# Mutations in a minibinder modeled against a sugar epimerase

The target is a sugar epimerase from Pseudomonadota, possibly a single domain of the full protein. The site examined combines a helical face with neighboring loops and is rich in aromatic and acidic side chains.

Target sequence: MNGDDSNMRELDEAEYDAVWDDFYGKFDFKPSVDGPFPAIKEPRDSITFKFRENYTDSDIDNLAKSISTAFVECGVELEEVYYLDWQHDCYALAPTEIQGSWATGFPDGDYAIFLSKDMAFGTFGHPWENSICVFGDRFVKALLTVSPSILEYSIRNSGCYAEPMRQ

Starting 66-residue minibinder: GGLMKVKVSARFLNIETGKFEDKVVYFDLDESLTKKELSKEVYIRVDELYAPFPHLELRQAKIKIV

Predicted complex (target, then binder):
């Protein structure tokens, strides 16, 4: 296949193992399909949104573009961020390459995670809670300013349950 | 329905030694499973298979349909 250049870099085994080990350690990640929720120690100044059941492909594309914009607003547009798909291949990519065709942040399979390299900001998508936790003060502010339609009903703030609210 | 053969490359942390242990296991699974259902089924099967070894904590897995 001529000219099919991917701007995503698949993580080799060493980097894959190091990134996951660091993620498990920093977030106390406890994957489970039946709970308890959440599966991580949700960071301070995070917000977790529950997805509605009637989303569209356009909603998912809008989420991916919003995440891309939020990373750019955090000053990492010329750097790589991690896209982690638990139990699957994982990637490093520029924020501007985040798109709705495959790396969306929407957890339609397994845990879907975007992370800055220092793991200070990003998203944690939980496929069995049907939720996404967004974290990092500047990243969260940027994402909420964009106001993607699918991020409507918050269920936790900084890991603490709250009455669902529209955003 | 038919079956698909699934290869799982699993990495465990041995909490007694602090060292990683790599395992490769195969399952025959329903080919009609969605990605979410596949991820859940693999987790359950690996957890059941390694239940006798509570010192092995699953840290990574890779699923490949073969």
């Amino acid at each position: 296949m001529n000219g099919d250049d991917s701007n995503m870099r698949e993580l080799d085994e060493a980097e894959y193992d190091a990134v996951w080990d660091d993620f498990y350690g920093k977030f106390d990640f406890k994957p489970s399909v039946d709970g308890p929720f959440p599966a991580i120690k949700e960071p301070r100044d995070s917000i977790t949104f529950k997805f509605r059941e009637n989303y569209t492909d356009s909603d998912i594309d809008n989420l991916a573009k919003s995440i891309s914009t939020a990373f750019v607003e955090c000053g990492v547009e010329l750097e790589e961020v991690y896209y982690l798909d638990w139990q699957h291949d994982c990637y490093a990519l520029a924020p501007t390459e985040i798109q709705g065709s495959w790396a969306t942040g929407f957890p339609d399979g397994d845990y879907a995670i975007f992370l800055s390299k220092d793991m200070a900001f990003g998203t944690f998508g939980h496929p069995w809670e049907n939720s996404i936790c967004v974290f990092g003060d500047r990243f969260v502010k940027a994402l909420l300013t964009v106001s993607p339609s699918i991020l409507e009903y918050s269920i936790r703030n900084s890991g603490c349950y709250a009455e669902p609210m529209r955003q | 329905g038919g079956l698909m053969k699934v290869k799982v490359s699993a990495r465990f942390l041995n909490i007694e030694t602090g060292k990683f242990e790599d395992k490769v296991v195969y399952f025959d699974l329903d080919e009609s499973l969605t990605k979410k259902e596949l991820s859940k089924e693999v987790y359950i099967r690996v957890d059941e298979l390694y239940a006798p070894f509570p010192h092995l904590e699953l840290r990574q897995a890779k699923i490949k349909i073969v």

All structures and binding outcomes here come from computation rather than measurement. Each variant is built on and compared with the baseline, the best design up to that point. Mutated residues belong to the binder, and the residues they contact belong to the target. The starting design has no reliably modeled position on the target, so its contacts are unknown.

## 1. Lys36→Arg/Tyr43→Phe/Ala61→Ser

Two mutations lie in the binder's helix and the last in its third strand, none with known starting contacts. The variant brings neither gain nor loss in predicted binding and is set aside.

Arg36 forms a salt bridge with Asp108, Phe43 rests against the Pro31–Val33 loop, Trp86 and Trp128, and Ser61 hydrogen-bonds to Gln87. These plausible contacts are not enough to improve the starting design.

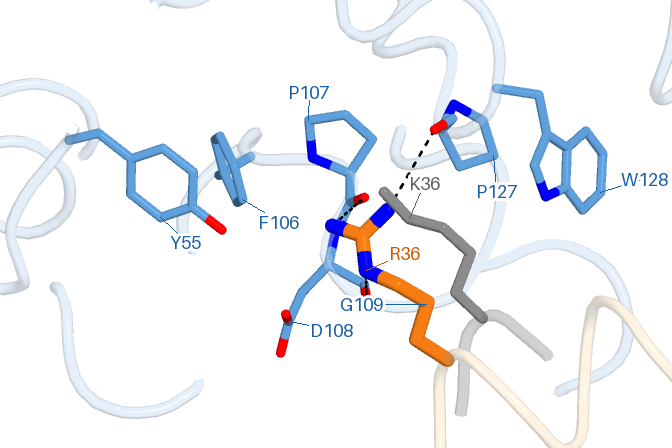
Lys36→Arg near target Pro107, Asp108, Gly109 and Pro127, with the old side chain gray, the new one orange and target residues blue. In every panel, a dashed line is a polar contact in that particular model; the text follows the consensus of the predictions, so the two can differ.

## 2. Lys40→Asp

This mutation reverses the charge of a helix residue with no known contacts. The result is probably a worse binder, according to the prediction. Its placement remains uncertain, so no contact explains the decline, although added negative charge may suit an acidic site poorly.

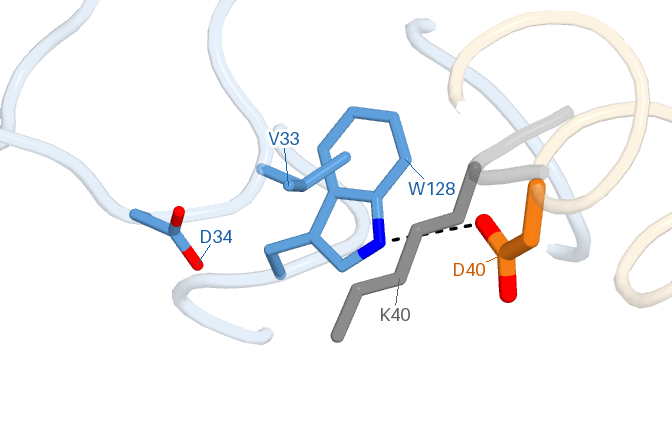
Lys40→Asp near target Val33, Asp34 and Trp128.

## 3. Lys35→Asn

Another helix lysine without established partners becomes a shorter, neutral amide. Lys35→Asn appears to have no effect on predicted binding and is not kept. Asn35 only grazes Asp108 and Gly109, probably too lightly to matter.

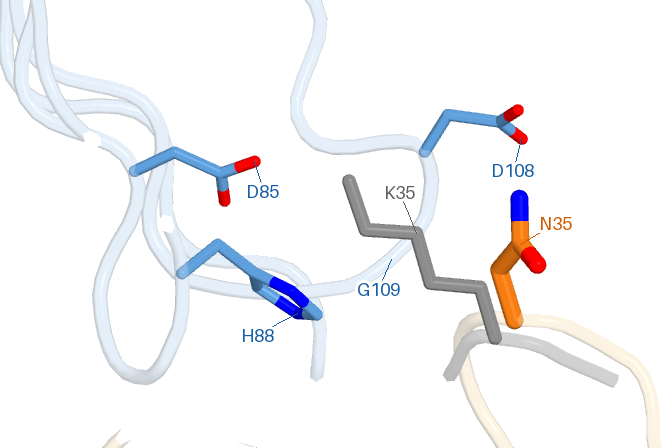
Lys35→Asn near target Asp85, His88, Asp108 and Gly109.

## 4. Lys7→Glu/Asp22→Arg/Ser39→Asn

The mutations fall in the first strand, second strand and helix, again with no known prior contacts. Modeled together, they appear to enhance binding, and the variant becomes the baseline.

Arg22 forms a salt bridge with Glu13. Asn39 hydrogen-bonds to His88 and Asp110 and, through its backbone, to Gln87. Glu7 has no stable partner. Replacing an acid with a base opposite the acidic target helix plausibly helps, as may the amide's hydrogen bonds, but their contributions are not separated.

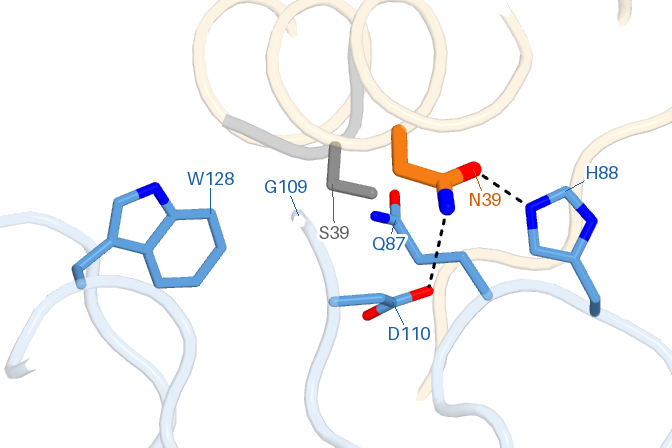
Ser39→Asn near target Gln87, His88, Gly109 and Asp110.

## 5. Lys35→Asn/Arg59→Met

Lys35 now pairs with Asp85 and lies against His88. Arg59, in the third strand, packs against Tyr24, and its backbone hydrogen-bonds to Tyr24 and Trp86. This variant is predicted to bind about as well as the baseline, which stands.

Asn35 just brushes Gly109, and Met59 retains only the backbone bond to Tyr24. Binder Lys36 gains contact with Pro127, while binder Gln60 leaves Trp20. The contacts do not explain why these losses cost so little.

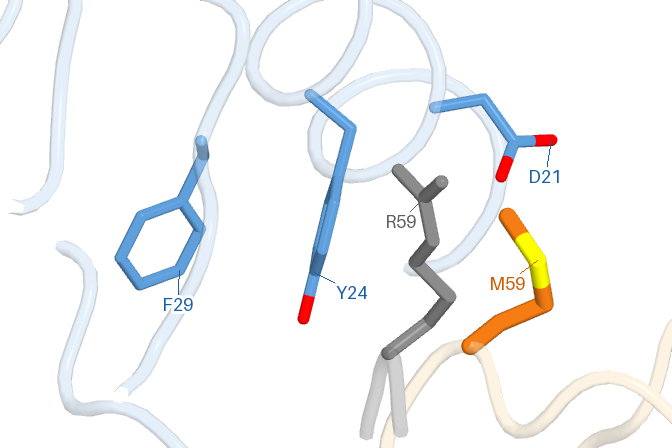
Arg59→Met near target Asp21, Tyr24 and Phe29.

## 6. Gln60→Asp

Gln60, in the third strand, lies against Trp20 on the target helix. The prediction marks the aspartate variant as a probably worse binder, and it is dropped. The model no longer places it reliably. A shorter, negative side chain may be unwelcome beside a helix carrying Asp17 and Asp21.

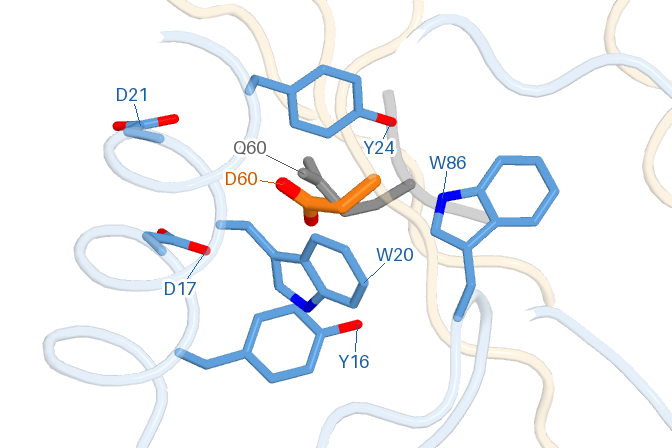
Gln60→Asp near target Tyr16, Asp17, Trp20 and Asp21.

## 7. Tyr43→Phe

Tyr43, in the helix, packs against Pro31, Ser32, Val33 and Trp86 and hydrogen-bonds to the Pro31 backbone. Removing its hydroxyl appears to improve predicted binding greatly, giving a new baseline.

Phe43 gives up the hydrogen bond, keeps the packing and also reaches Trp128. A nonpolar ring probably settles better into this largely hydrophobic patch. The same mutation brought no net gain within variant 1, so its benefit seems to depend on the rest of the binder.

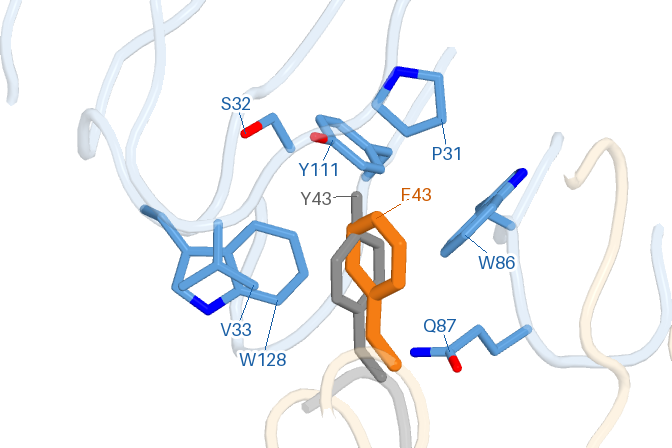
Tyr43→Phe near target Pro31, Ser32, Val33, Trp86 and Trp128.

## 8. Asn39→Ser/Arg59→Leu

In this baseline, the Asn39 side chain hydrogen-bonds to His88 and the Gly109 backbone, while Arg59 engages Tyr24 and Trp86. The modeled pair appears to impair binding severely and is discarded.

Ser39 trades those bonds for one to Asp110. Leu59 loses the Tyr24 packing and the backbone bond to Trp86. Binder Phe43 also slips from Ser32 and Trp128, suggesting a wider shift that cannot be assigned to either mutation alone.

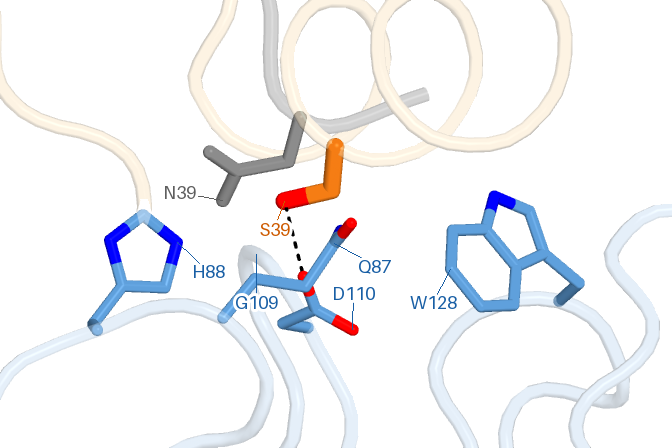
Asn39→Ser near target Gln87, His88, Gly109, Asp110 and Trp128.

## 9. Asn39→Ser/Arg59→Met/Lys62→Tyr

Asn39 and Arg59 change again, along with third-strand Lys62, which packs against Tyr16 and His88 and forms a salt bridge with Asp89. The variant is dropped, with much worse predicted binding.

Ser39 bonds to His88 and Asp110 but misses Gly109, and Met59 keeps Tyr24 but loses Trp86. Tyr62 leaves Tyr16 and replaces the salt bridge with a hydrogen bond. Losing that charge pair may contribute, although all three mutations remain suspects.

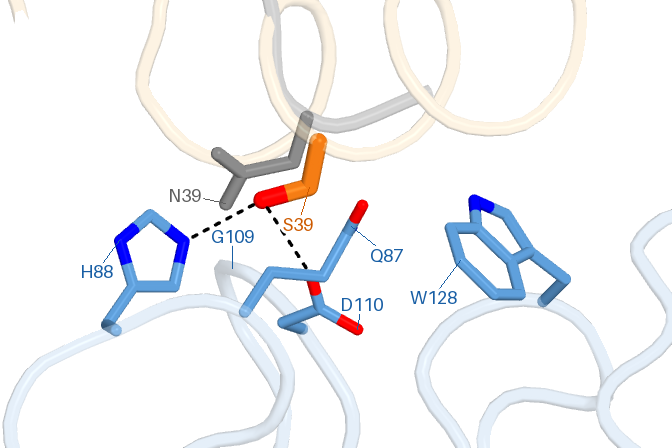
Asn39→Ser near target Gln87, His88, Gly109 and Asp110.

## 10. Arg59→Phe

Arg59 alone is replaced, putting an aromatic ring where it meets Tyr24 and Trp86. By prediction, this is probably a far worse binder, and it is not retained.

Phe59 packs against Asp21 and Tyr24 but loses the backbone bond to Trp86, and binder Phe43 again leaves Ser32 and Trp128. The rigid, uncharged ring may displace the binder. Methionine also lost the Trp86 bond in variant 5 without a net penalty, so that bond alone is an incomplete explanation.

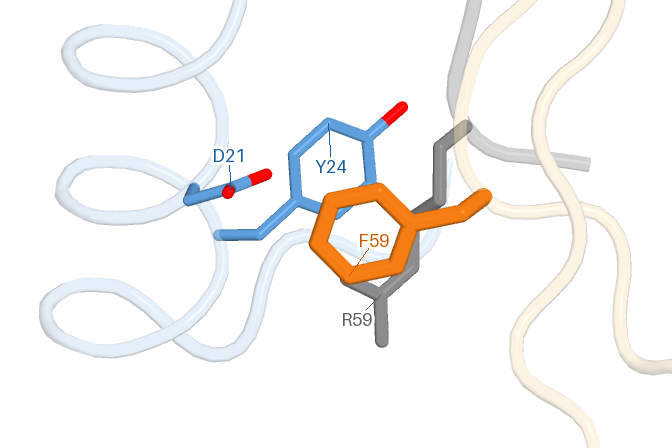
Arg59→Phe near target Asp21 and Tyr24.

## 11. Phe43→Tyr/Ala61→Phe

Phe43 fills the patch between the Pro31–Val33 loop and the tryptophans, while Ala61 only skims Trp86 and Gln87. The pair appears to impair predicted binding sharply, leaving the baseline unchanged.

Tyr43 keeps only Val33 and Trp86. Phe61 packs against Trp86 and Gln87 and bonds to the Trp86 backbone, but binder Asn39 loses its bond to His88, and binder Arg59 its bond to Tyr24. Variant 7 suggests that the restored hydroxyl is costly, and bulk at position 61 may add to the loss.

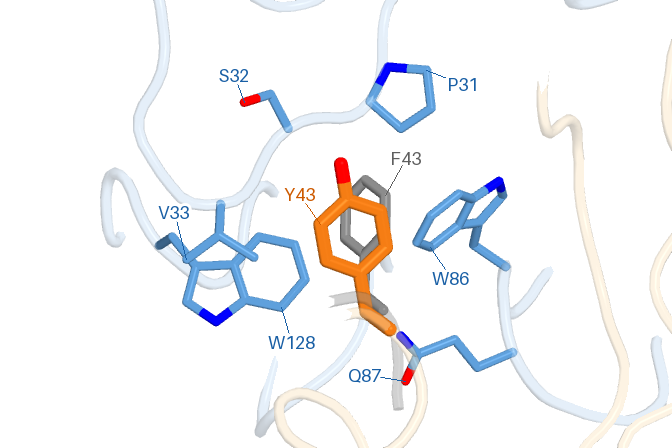
Phe43→Tyr near target Pro31, Val33, Trp86 and Trp128.

## 12. Arg11→Gln/Lys36→Met/Lys62→Gly

Arg11, in the first strand, forms salt bridges with Asp17 and Asp21. Lys36 lies against Gly109, and Lys62 pairs with Asp89. This combination appears to weaken modeled binding drastically and is rejected.

No reliable placement remains. Removing three positive charges probably undermines attraction to the acidic site, and glycine may also loosen the third strand.

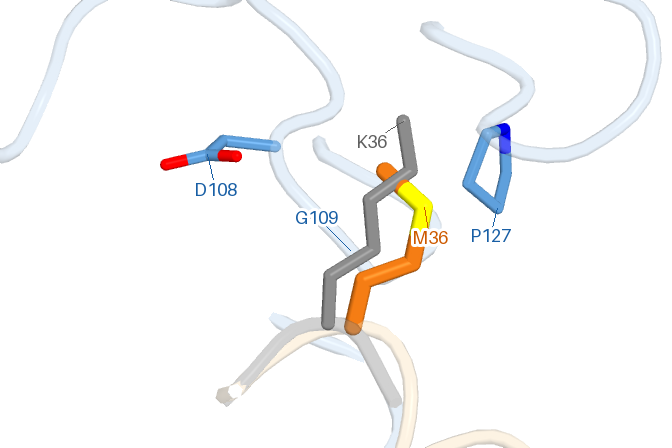
Lys36→Met near target Asp108, Gly109 and Pro127.

## 13. Lys5→Leu/Leu29→Ile/Asp47→Glu

These residues, in the first strand, second strand and helix, make no persistent target contact. The variant shows no real gain or loss in predicted binding and is set aside. Leu5 and Ile29 stay clear of the target and Glu47 merely brushes Pro31, consistent with positions outside the core interface.

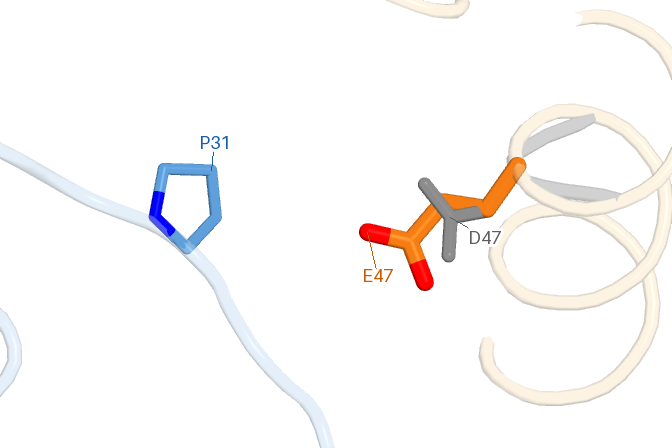
Asp47→Glu near target Pro31.

## 14. Gln60→Asp

This mutation returns on the current baseline, where Gln60 packs against Tyr16 and Trp20. The variant is predicted to be a much worse binder and is dropped.

Asp60 keeps both aromatic contacts but brings its negative charge close to Asp17. Repulsion probably outweighs the backbone bonds that binder Ala61 gains to Tyr16 and His88, in line with variant 6.

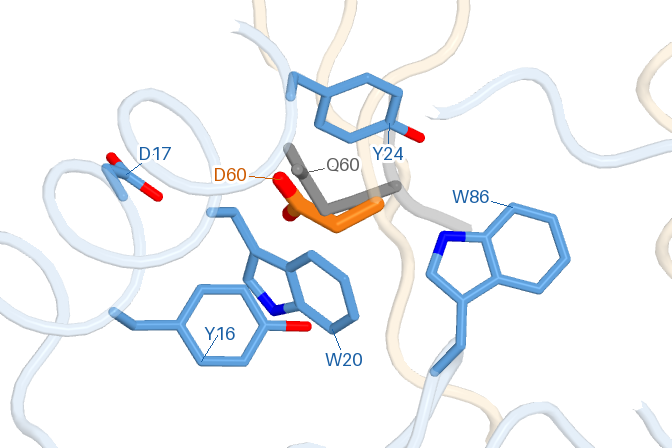
Gln60→Asp near target Tyr16, Asp17 and Trp20.

## 15. Lys36→Arg/Ile44→Ser/Lys62→Val

Lys36 contacts Gly109, helix residue Ile44 grazes Val33, and Lys62 engages Tyr16, His88 and Asp89. Together, the mutations appear to impair predicted binding heavily and are not kept.

Arg36 gains a salt bridge with Asp108, but Ser44 has no lasting contact. Val62 loses Asp89 and only skims its neighbors, while binder Ile63 leaves His88. Every variant replacing Lys62 fares badly, which implicates its length and charge, although it never changes alone.

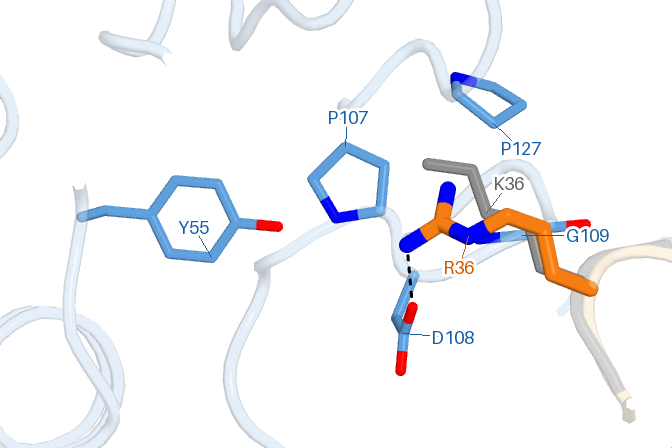
Lys36→Arg near target Pro107, Asp108, Gly109 and Pro127.

## 16. Lys36→Arg/Ala61→Ser

Lys36 rests on Gly109, and Ala61 lightly touches Trp86 and Gln87. The modeled pair appears to enhance binding and becomes the baseline.

Arg36 again pairs with Asp108. The Ser61 backbone hydrogen-bonds to Tyr16 and to the backbones of Trp86 and His88, and binder Gln60 gains a hydrogen bond to Asp17. The charge pair and a better-seated strand may both help. Arg36's presence here suggests that variant 15 suffered from its other mutations.

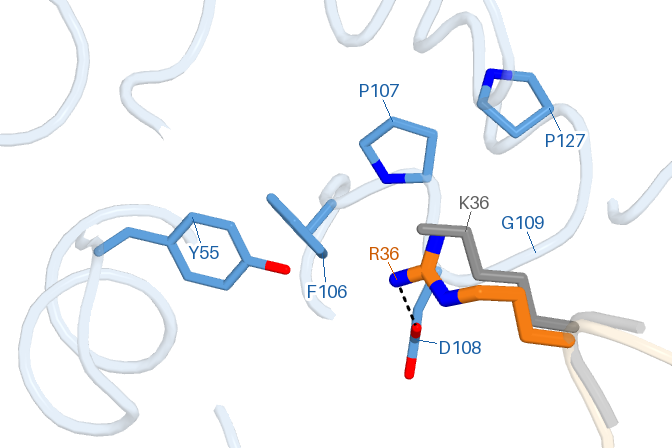
Lys36→Arg near target Phe106, Pro107, Asp108 and Gly109.

## 17. Glu31→Ala/Tyr50→Phe

Binder Glu31, in a loop, and Tyr50, in the helix, have no stable target partners. The variant is level with the baseline in predicted binding and is not adopted. Neither replacement engages the target, which probably explains the indifference.

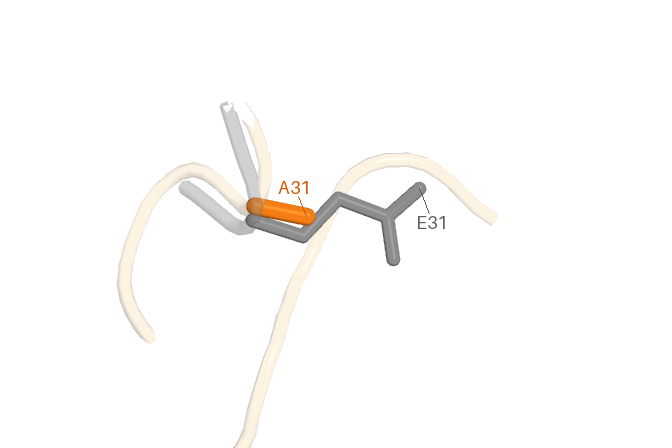
Glu31→Ala, with no target residue close enough to be drawn.

## Final design and what the target favors

Variant 16 is the best overall, carrying Lys7→Glu/Asp22→Arg/Lys36→Arg/Ser39→Asn/Tyr43→Phe/Ala61→Ser. It is predicted to bind far better than the start, with a confidently modeled interface. It includes all three mutations of variant 1, which help only once those of variant 4 are present.

Final sequence: GGLMKVEVSARFLNIETGKFERKVVYFDLDESLTKRELNKEVFIRVDELYAPFPHLELRQSKIKIV

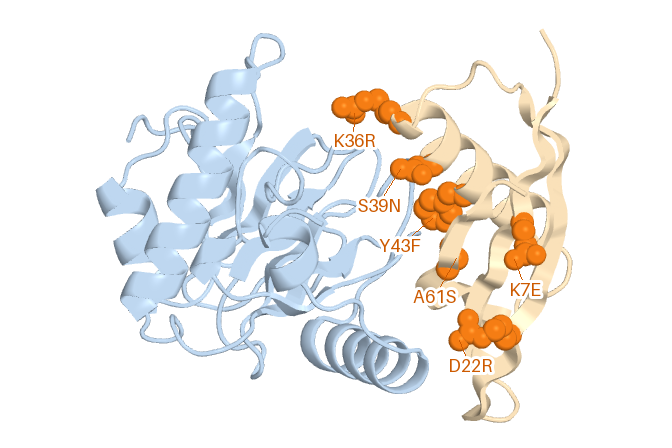
The final complex, with the target pale blue, the binder pale orange and side chains that differ from the start as orange spheres.

The predictions favor long, positive side chains facing the target's acids: binder Arg11 at Asp17 and Asp21, Arg22 at Glu13 and Asp17, Arg36 at Asp108, and Lys62 at Asp89. On the binder helix, they favor a hydroxyl-free aromatic ring at position 43, beside Lys40 packed against target Val33 and Trp128. Asparagine is preferred at 39, bonding to target His88 and Gly109, though it is never tested alone.

The binder's third strand supplies backbone hydrogen bonds to the target's Trp86–His88 loop through Arg59, Ser61 and Ile63. Here the predictions favor arginine at 59, a neutral amide at 60 and a small residue at 61. They disfavor aspartate at 40 or 60, tyrosine at 43, phenylalanine at 59, and combinations that strip positive charge from the interface. The evidence is most direct at positions 40, 43, 59 and 60, where single mutations isolate the effect.